Shaping a nanobody against NrdI

An arginine sits in a loop on the surface of NrdI, offering a binder both a positive charge and a long stem to lean against. Around it lie a lysine, a histidine and the hydrophobic side of a helix near the end of the chain. This bacterial protein, from the Terrabacteria group, is our target, and the binder is a nanobody. Every structure and binding outcome here comes from computational prediction rather than measurement.

The target sequence: MLIVYASKTGNVERFVRKLPAPRLLRICTGEEEVSEPCVLLTYTTGLGQVPPEVERFARRNQTHIRAVAASGNRNWGSNYAKAADRLAASFGFKVIHKFELSGRTEDVTRFWEGVRALALPRA

The starting nanobody: QVQLVESGGGLVQAGGSLRLSCTASGRTGIISEVAWFRQAPGKERDRVSAIYFSDGETWYHDSVKGRFTISRDNAKNTVYLQMNSLKPEDTAVYYCAATVLDPSPSFTFSDYWGQGTQVTVSS

Numbering runs sequentially along each chain, with no antibody scheme. At the outset, the binder's CDR3 loop meets that arginine, Arg66, and the helix, while CDR1 touches the helix's end and CDR2 reaches target Lys94. Each variant is compared with the parent sequence, meaning the best design so far.

The first variant makes two CDR3 changes, Pro103Leu and Asp111Glu. Pro103 has no stable target contact, while Asp111 forms a salt bridge with target Arg66. Computed binding goes up, and both changes are kept. Leu103 also lacks a steady partner, but Glu111 lies against target Pro37 and His64 and hydrogen-bonds to the histidine. Glutamate's extra reach may explain the gain, though neither change is tested alone.

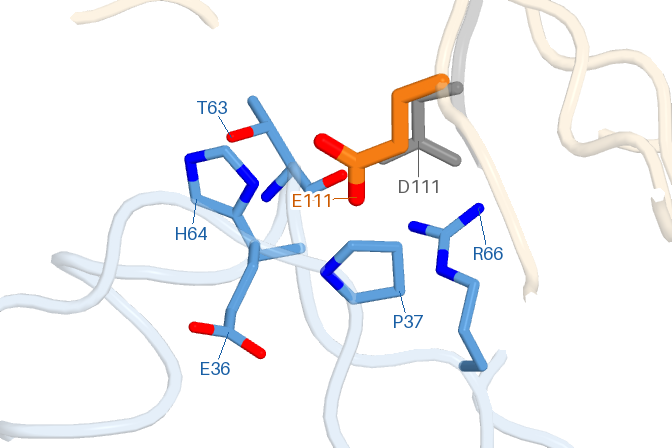
Asp111Glu near target Pro37, His64 and Arg66, with the old side chain gray, the new one orange and target residues blue. The close-ups each come from a single predicted structure, whose polar contacts are dashed; the text follows the consensus of the predictions, so the two can differ.

Next, Phe109Met is paired with Glu111Asp. Phe109, in CDR3, rests against target Met1, Pro37 and Leu118, and Glu111 touches target Pro37 and His64. Predicted binding is reduced, so the parent sequence stays. Met109 touches target Met1, Pro37, Cys38 and Arg66 but misses Leu118, while Asp111 trades His64 for the old salt bridge. Either loss could be responsible.

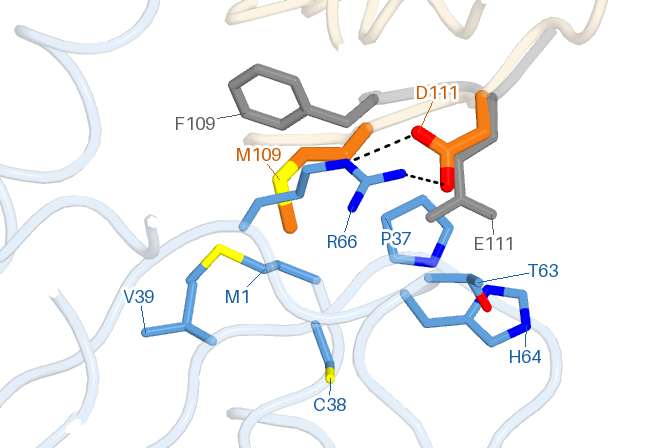
Phe109Met and Glu111Asp among target Met1, Pro37, His64 and Arg66.

Phe109Ala and Glu111Tyr replace the same two residues, which share target Pro37 as a contact. Computed binding drops sharply, and the pair is discarded. The nanobody has no reliable placement, so there are no new contacts to read. Alanine probably leaves a gap where the ring sat, and tyrosine removes a negative charge near target Arg66.

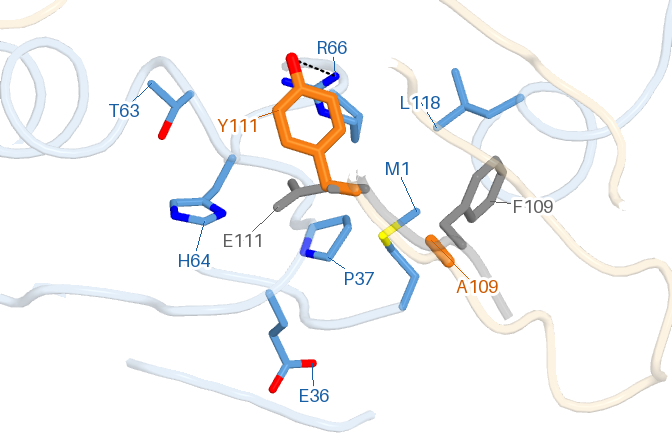
Phe109Ala and Glu111Tyr with target Met1, Pro37, His64 and Leu118.

Another variant tries Phe109Tyr and Glu111Met, again changing the ring beside target Leu118 and the acid bonded to target His64. Predicted binding is greatly reduced, and neither change stays. The model cannot settle on a complex. A hydroxyl may be costly to bury in this largely hydrophobic spot, and methionine is a poor substitute for glutamate as a hydrogen-bond partner.

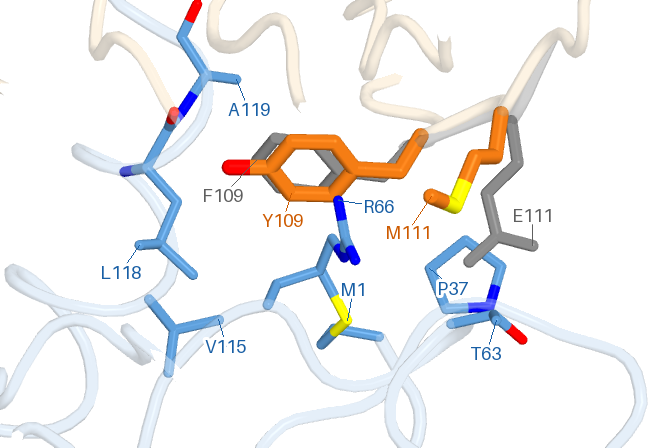
Phe109Tyr and Glu111Met beside target Met1, Pro37, Arg66 and Leu118.

Tyr52Pro and Thr99Ile span CDR2 and CDR3. Tyr52 hydrogen-bonds to the backbone of target Gly92 and leans on Lys94, while Thr99 touches and hydrogen-bonds to target Arg66. Computed binding goes far down, leaving the parent sequence in place. No trustworthy arrangement emerges, plausibly because neither new side chain can make those hydrogen bonds. Proline may also distort CDR2.

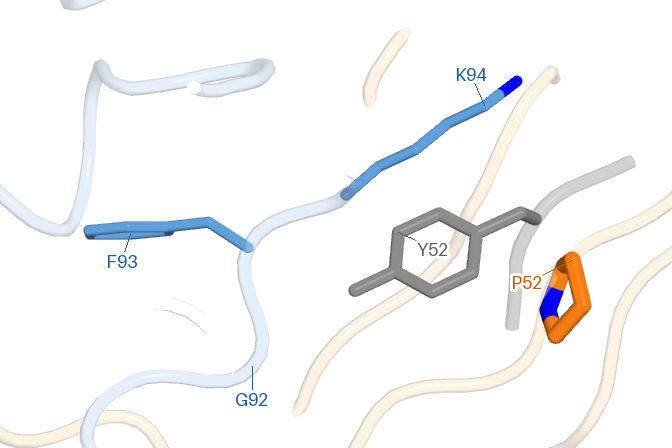
Tyr52Pro next to target Gly92, Phe93 and Lys94.

Tyr52Gln replaces the same tyrosine at target Gly92 and Lys94, and Ser110Met changes a CDR3 serine that only grazes target Pro37. The pair reduces predicted binding and is dropped. Gln52 just brushes target Leu118, Met110 finds no lasting contact, and binder Glu111 loses its close fit against target His64. A flexible amide may be unable to stand in for a flat ring along the lysine.

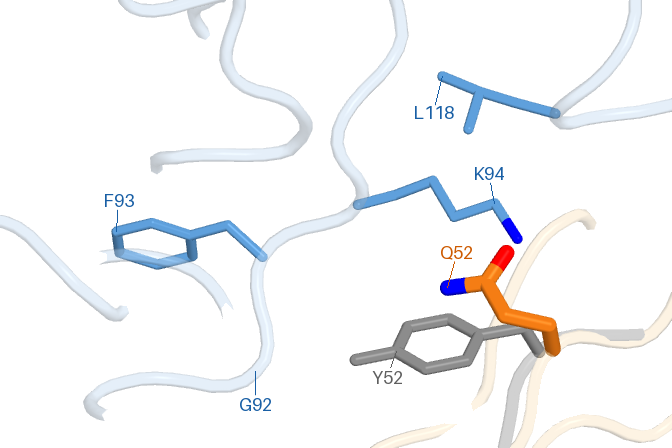
Tyr52Gln with target Gly92, Lys94 and Leu118.

In CDR1, Ile30Asp comes with Glu33Lys. Ile30 sits against target Ala119, and Glu33 makes glancing contact with target Arg66. Computed binding falls steeply, so the parent sequence is retained. With no dependable model of the complex, the reasons are conjecture: aspartate brings charge to a hydrophobic contact, and lysine may repel the arginine.

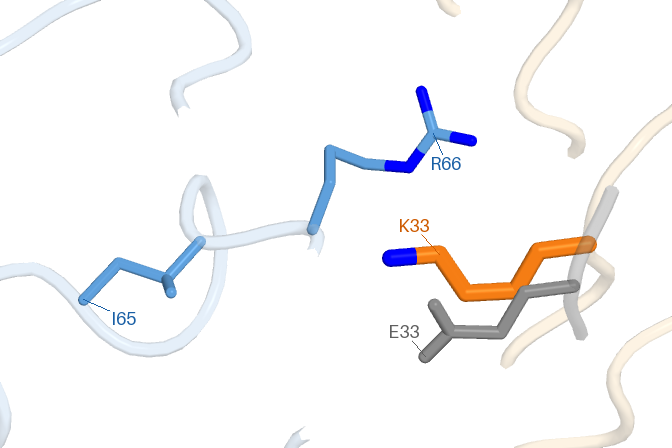
Glu33Lys near target Ile65 and Arg66.

Ile30Leu and Tyr52Trp revisit the isoleucine on target Ala119 and the tyrosine on target Gly92 and Lys94. Predicted binding is improved, and this becomes the parent sequence. Leu30 touches both Ala119 and Leu120 of the target, and Trp52 covers Gly92 and Lys94 without the old hydrogen bond. Binder Ser54 and Leu103 also gain contact with target Leu120, although Glu111 fits less closely against target His64. Broader nonpolar contact is a likely explanation, but the credit cannot be divided between the changes.

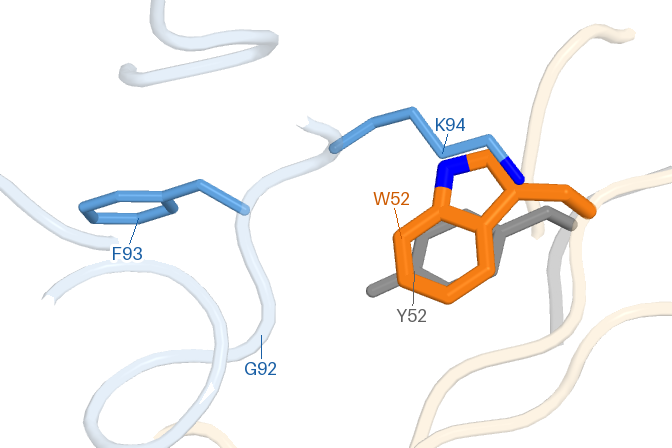
Tyr52Trp alongside target Gly92, Phe93 and Lys94.

Back in CDR3, Phe107Leu joins Glu111Tyr. Phe107 lies on Trp112, Val115 and Arg116 of the target helix, and Glu111 touches target Pro37 and bonds to His64. The result is a large reduction in predicted binding, and both are set aside. Leu107 gains a backbone-to-backbone hydrogen bond with target Met1 but loses Val115, which binder Phe109 picks up. Tyr111 touches Pro37 and His64 without the hydrogen bond, and binder Leu30 and Ser54 slip off target Leu120. These distant losses suggest that the nanobody shifts as a whole.

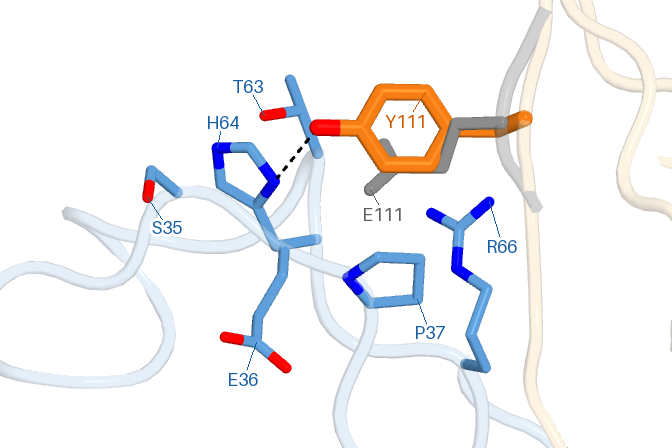
Glu111Tyr among target Pro37, His64 and Arg66.

Trp52Glu and Phe109Tyr change two aromatic residues. Trp52 covers target Gly92 and Lys94, and Phe109 now nestles among target Met1, Pro37, Val39, Arg66 and Leu118. Computed binding goes down heavily, and the parent sequence stands. The binder's position is uncertain. Any attraction between glutamate and the lysine seems insufficient to offset the lost ring, the added hydroxyl, or both.

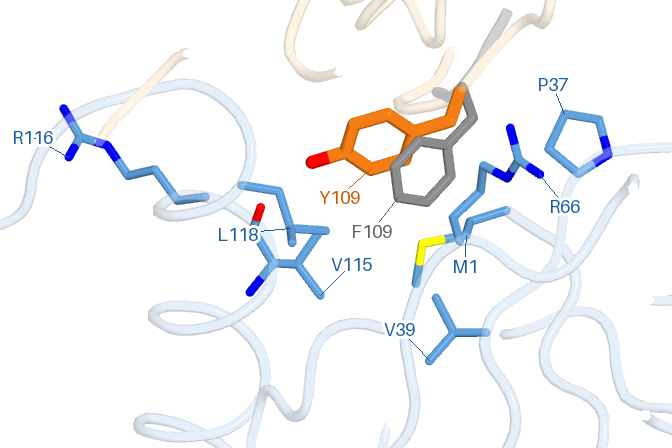
Phe109Tyr, overlaid on the parent's pose, with target Met1, Pro37, Val39, Arg66 and Leu118.

The next pair is Leu103Asp and Glu111Ile. Leu103 by now touches target Arg116 and Leu120, while Glu111 still meets target Pro37 and His64. Predicted binding is much reduced, and neither is carried forward. Asp103 holds no steady contact, and Ile111 touches Pro37 and Arg66 but not His64. Binder Leu101 gains target Leu118, yet Leu30, Ser32 and Ser54 lose contacts around the end of the target helix. The interface appears to loosen in both regions.

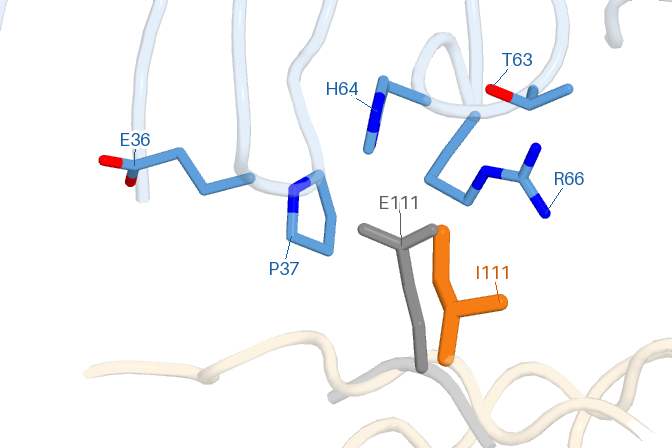
Glu111Ile beside target Pro37, His64 and Arg66.

Leu101Glu and Phe109Ile alter a CDR3 leucine resting on target Val115 and Ala119, and the ring that contacts target Pro37, Leu118 and their neighbors. Down goes computed binding, by a wide margin, and the variant is dropped. The prediction offers no credible docking. Burying an acid against the helix is probably costly, and branched isoleucine may fill the ring's space poorly.

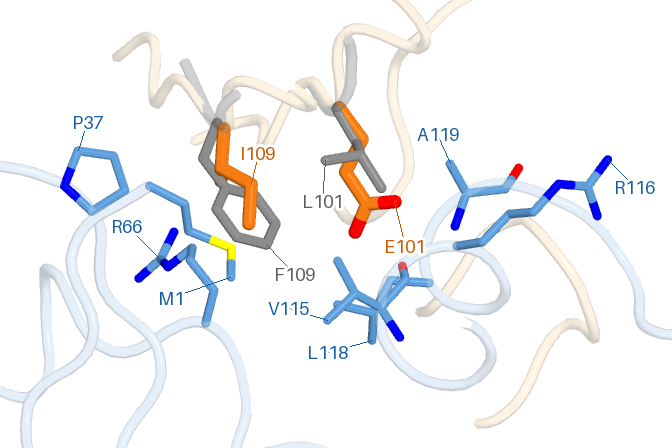
Leu101Glu and Phe109Ile, overlaid on the parent's pose, near target Pro37, Val115, Leu118 and Ala119.

Ser54Ala and Thr58Ile both fall in CDR2. Ser54 hydrogen-bonds to the backbone of target Ala117 and touches Leu120, whereas Thr58 has no consistent target contact. Computed binding goes up, and both enter the parent sequence. Ala54 gives up the hydrogen bond and tucks against target Ala119 and Leu120, where a methyl group may suit better than a hydroxyl. Ile58 has no steady partner either, so contacts do not explain any part it plays.

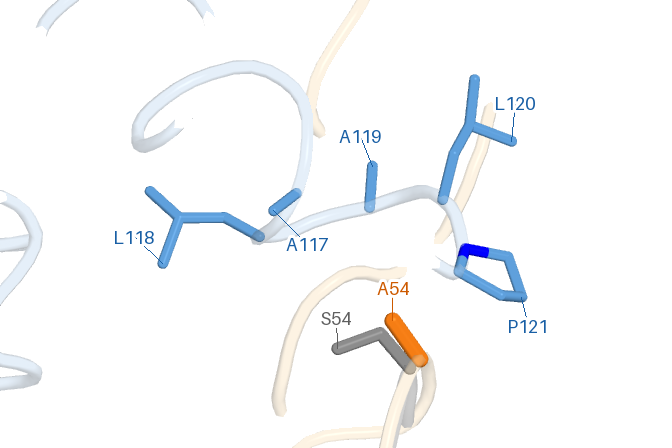
Ser54Ala by target Ala117, Ala119 and Leu120.

Trp59Gln is then combined with Glu111Ile. Trp59, in CDR2, hydrogen-bonds to the backbone of target Ala88 and Ala89 and lies over Phe91 and Gly92. Glu111 engages target Pro37 and His64. Predicted binding is strongly reduced, so the parent sequence holds. No convincing complex is found. Glutamine probably cannot replace tryptophan's broad surface, but Glu111Ile also appears in an earlier losing variant and could account for the drop.

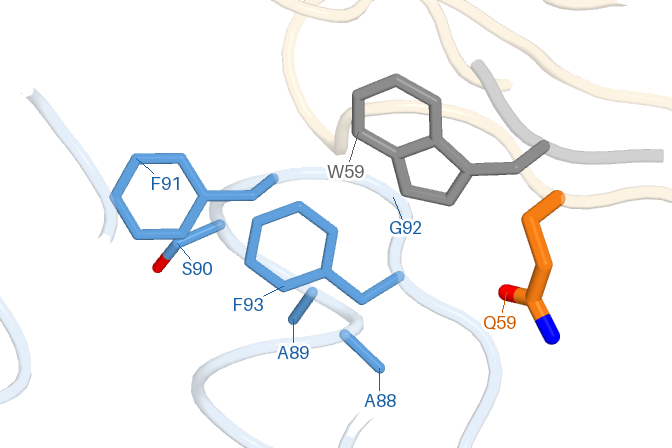
Trp59Gln with target Ala88, Ala89, Phe91 and Gly92.

Ser32Phe and Leu101Tyr both face the target helix, where CDR1's Ser32 touches Leu118 and Ala119, and CDR3's Leu101 touches Val115 and Ala119. Computed binding goes down a long way, and the changes are not kept. The binding geometry is unresolved, perhaps because the larger side chains crowd a closely fitted surface.

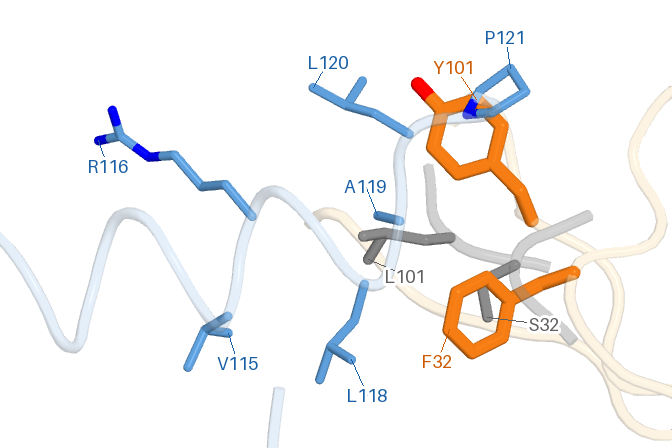
Ser32Phe and Leu101Tyr near target Val115, Leu118 and Ala119.

The best design overall carries Ile30Leu, Tyr52Trp, Ser54Ala, Thr58Ile, Pro103Leu and Asp111Glu. Its predicted binding is greatly improved over the start, and its interface is modelled with confidence.

The final sequence: QVQLVESGGGLVQAGGSLRLSCTASGRTGLISEVAWFRQAPGKERDRVSAIWFADGEIWYHDSVKGRFTISRDNAKNTVYLQMNSLKPEDTAVYYCAATVLDLSPSFTFSEYWGQGTQVTVSS

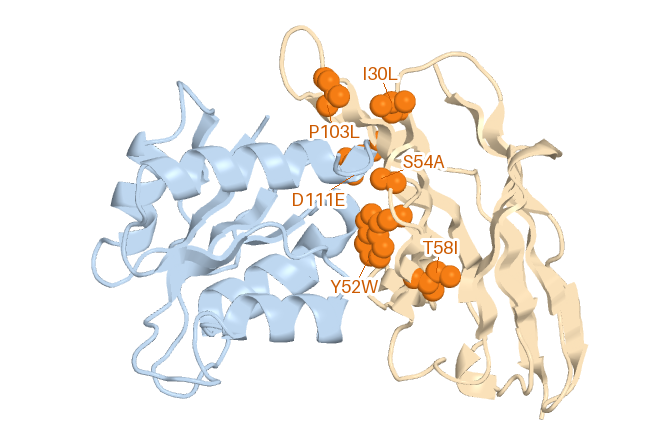
The final complex, with the target pale blue, the binder pale orange and side chains that differ from the start as orange spheres.

Against NrdI, the predictions favor hydrophobic cover from target Trp112 to Leu120. The binder supplies it with leucines at 30, 101 and 103, phenylalanine at 107, and small residues at 32 and 54. They also favor phenylalanine at binder position 109, between target Pro37 and Leu118, and tryptophans at 52 and 59 over the target loop around Gly92.

Among polar contacts, the preferred design has Glu111 reaching target His64 and Thr99 bonded to target Arg66. Binder Asp55 and Glu57 pair with target Lys94, and framework residues meet target Gln62 and Thr63, though no variant tests these.

The predictions disfavor acids at binder positions 30, 101 and 103, added bulk at 32 and 101, lysine at 33, loss of the aromatic rings, a hydroxyl on Phe109, and uncharged replacements for Glu111. Because every change comes with a partner, each of these preferences is an inference from pairs.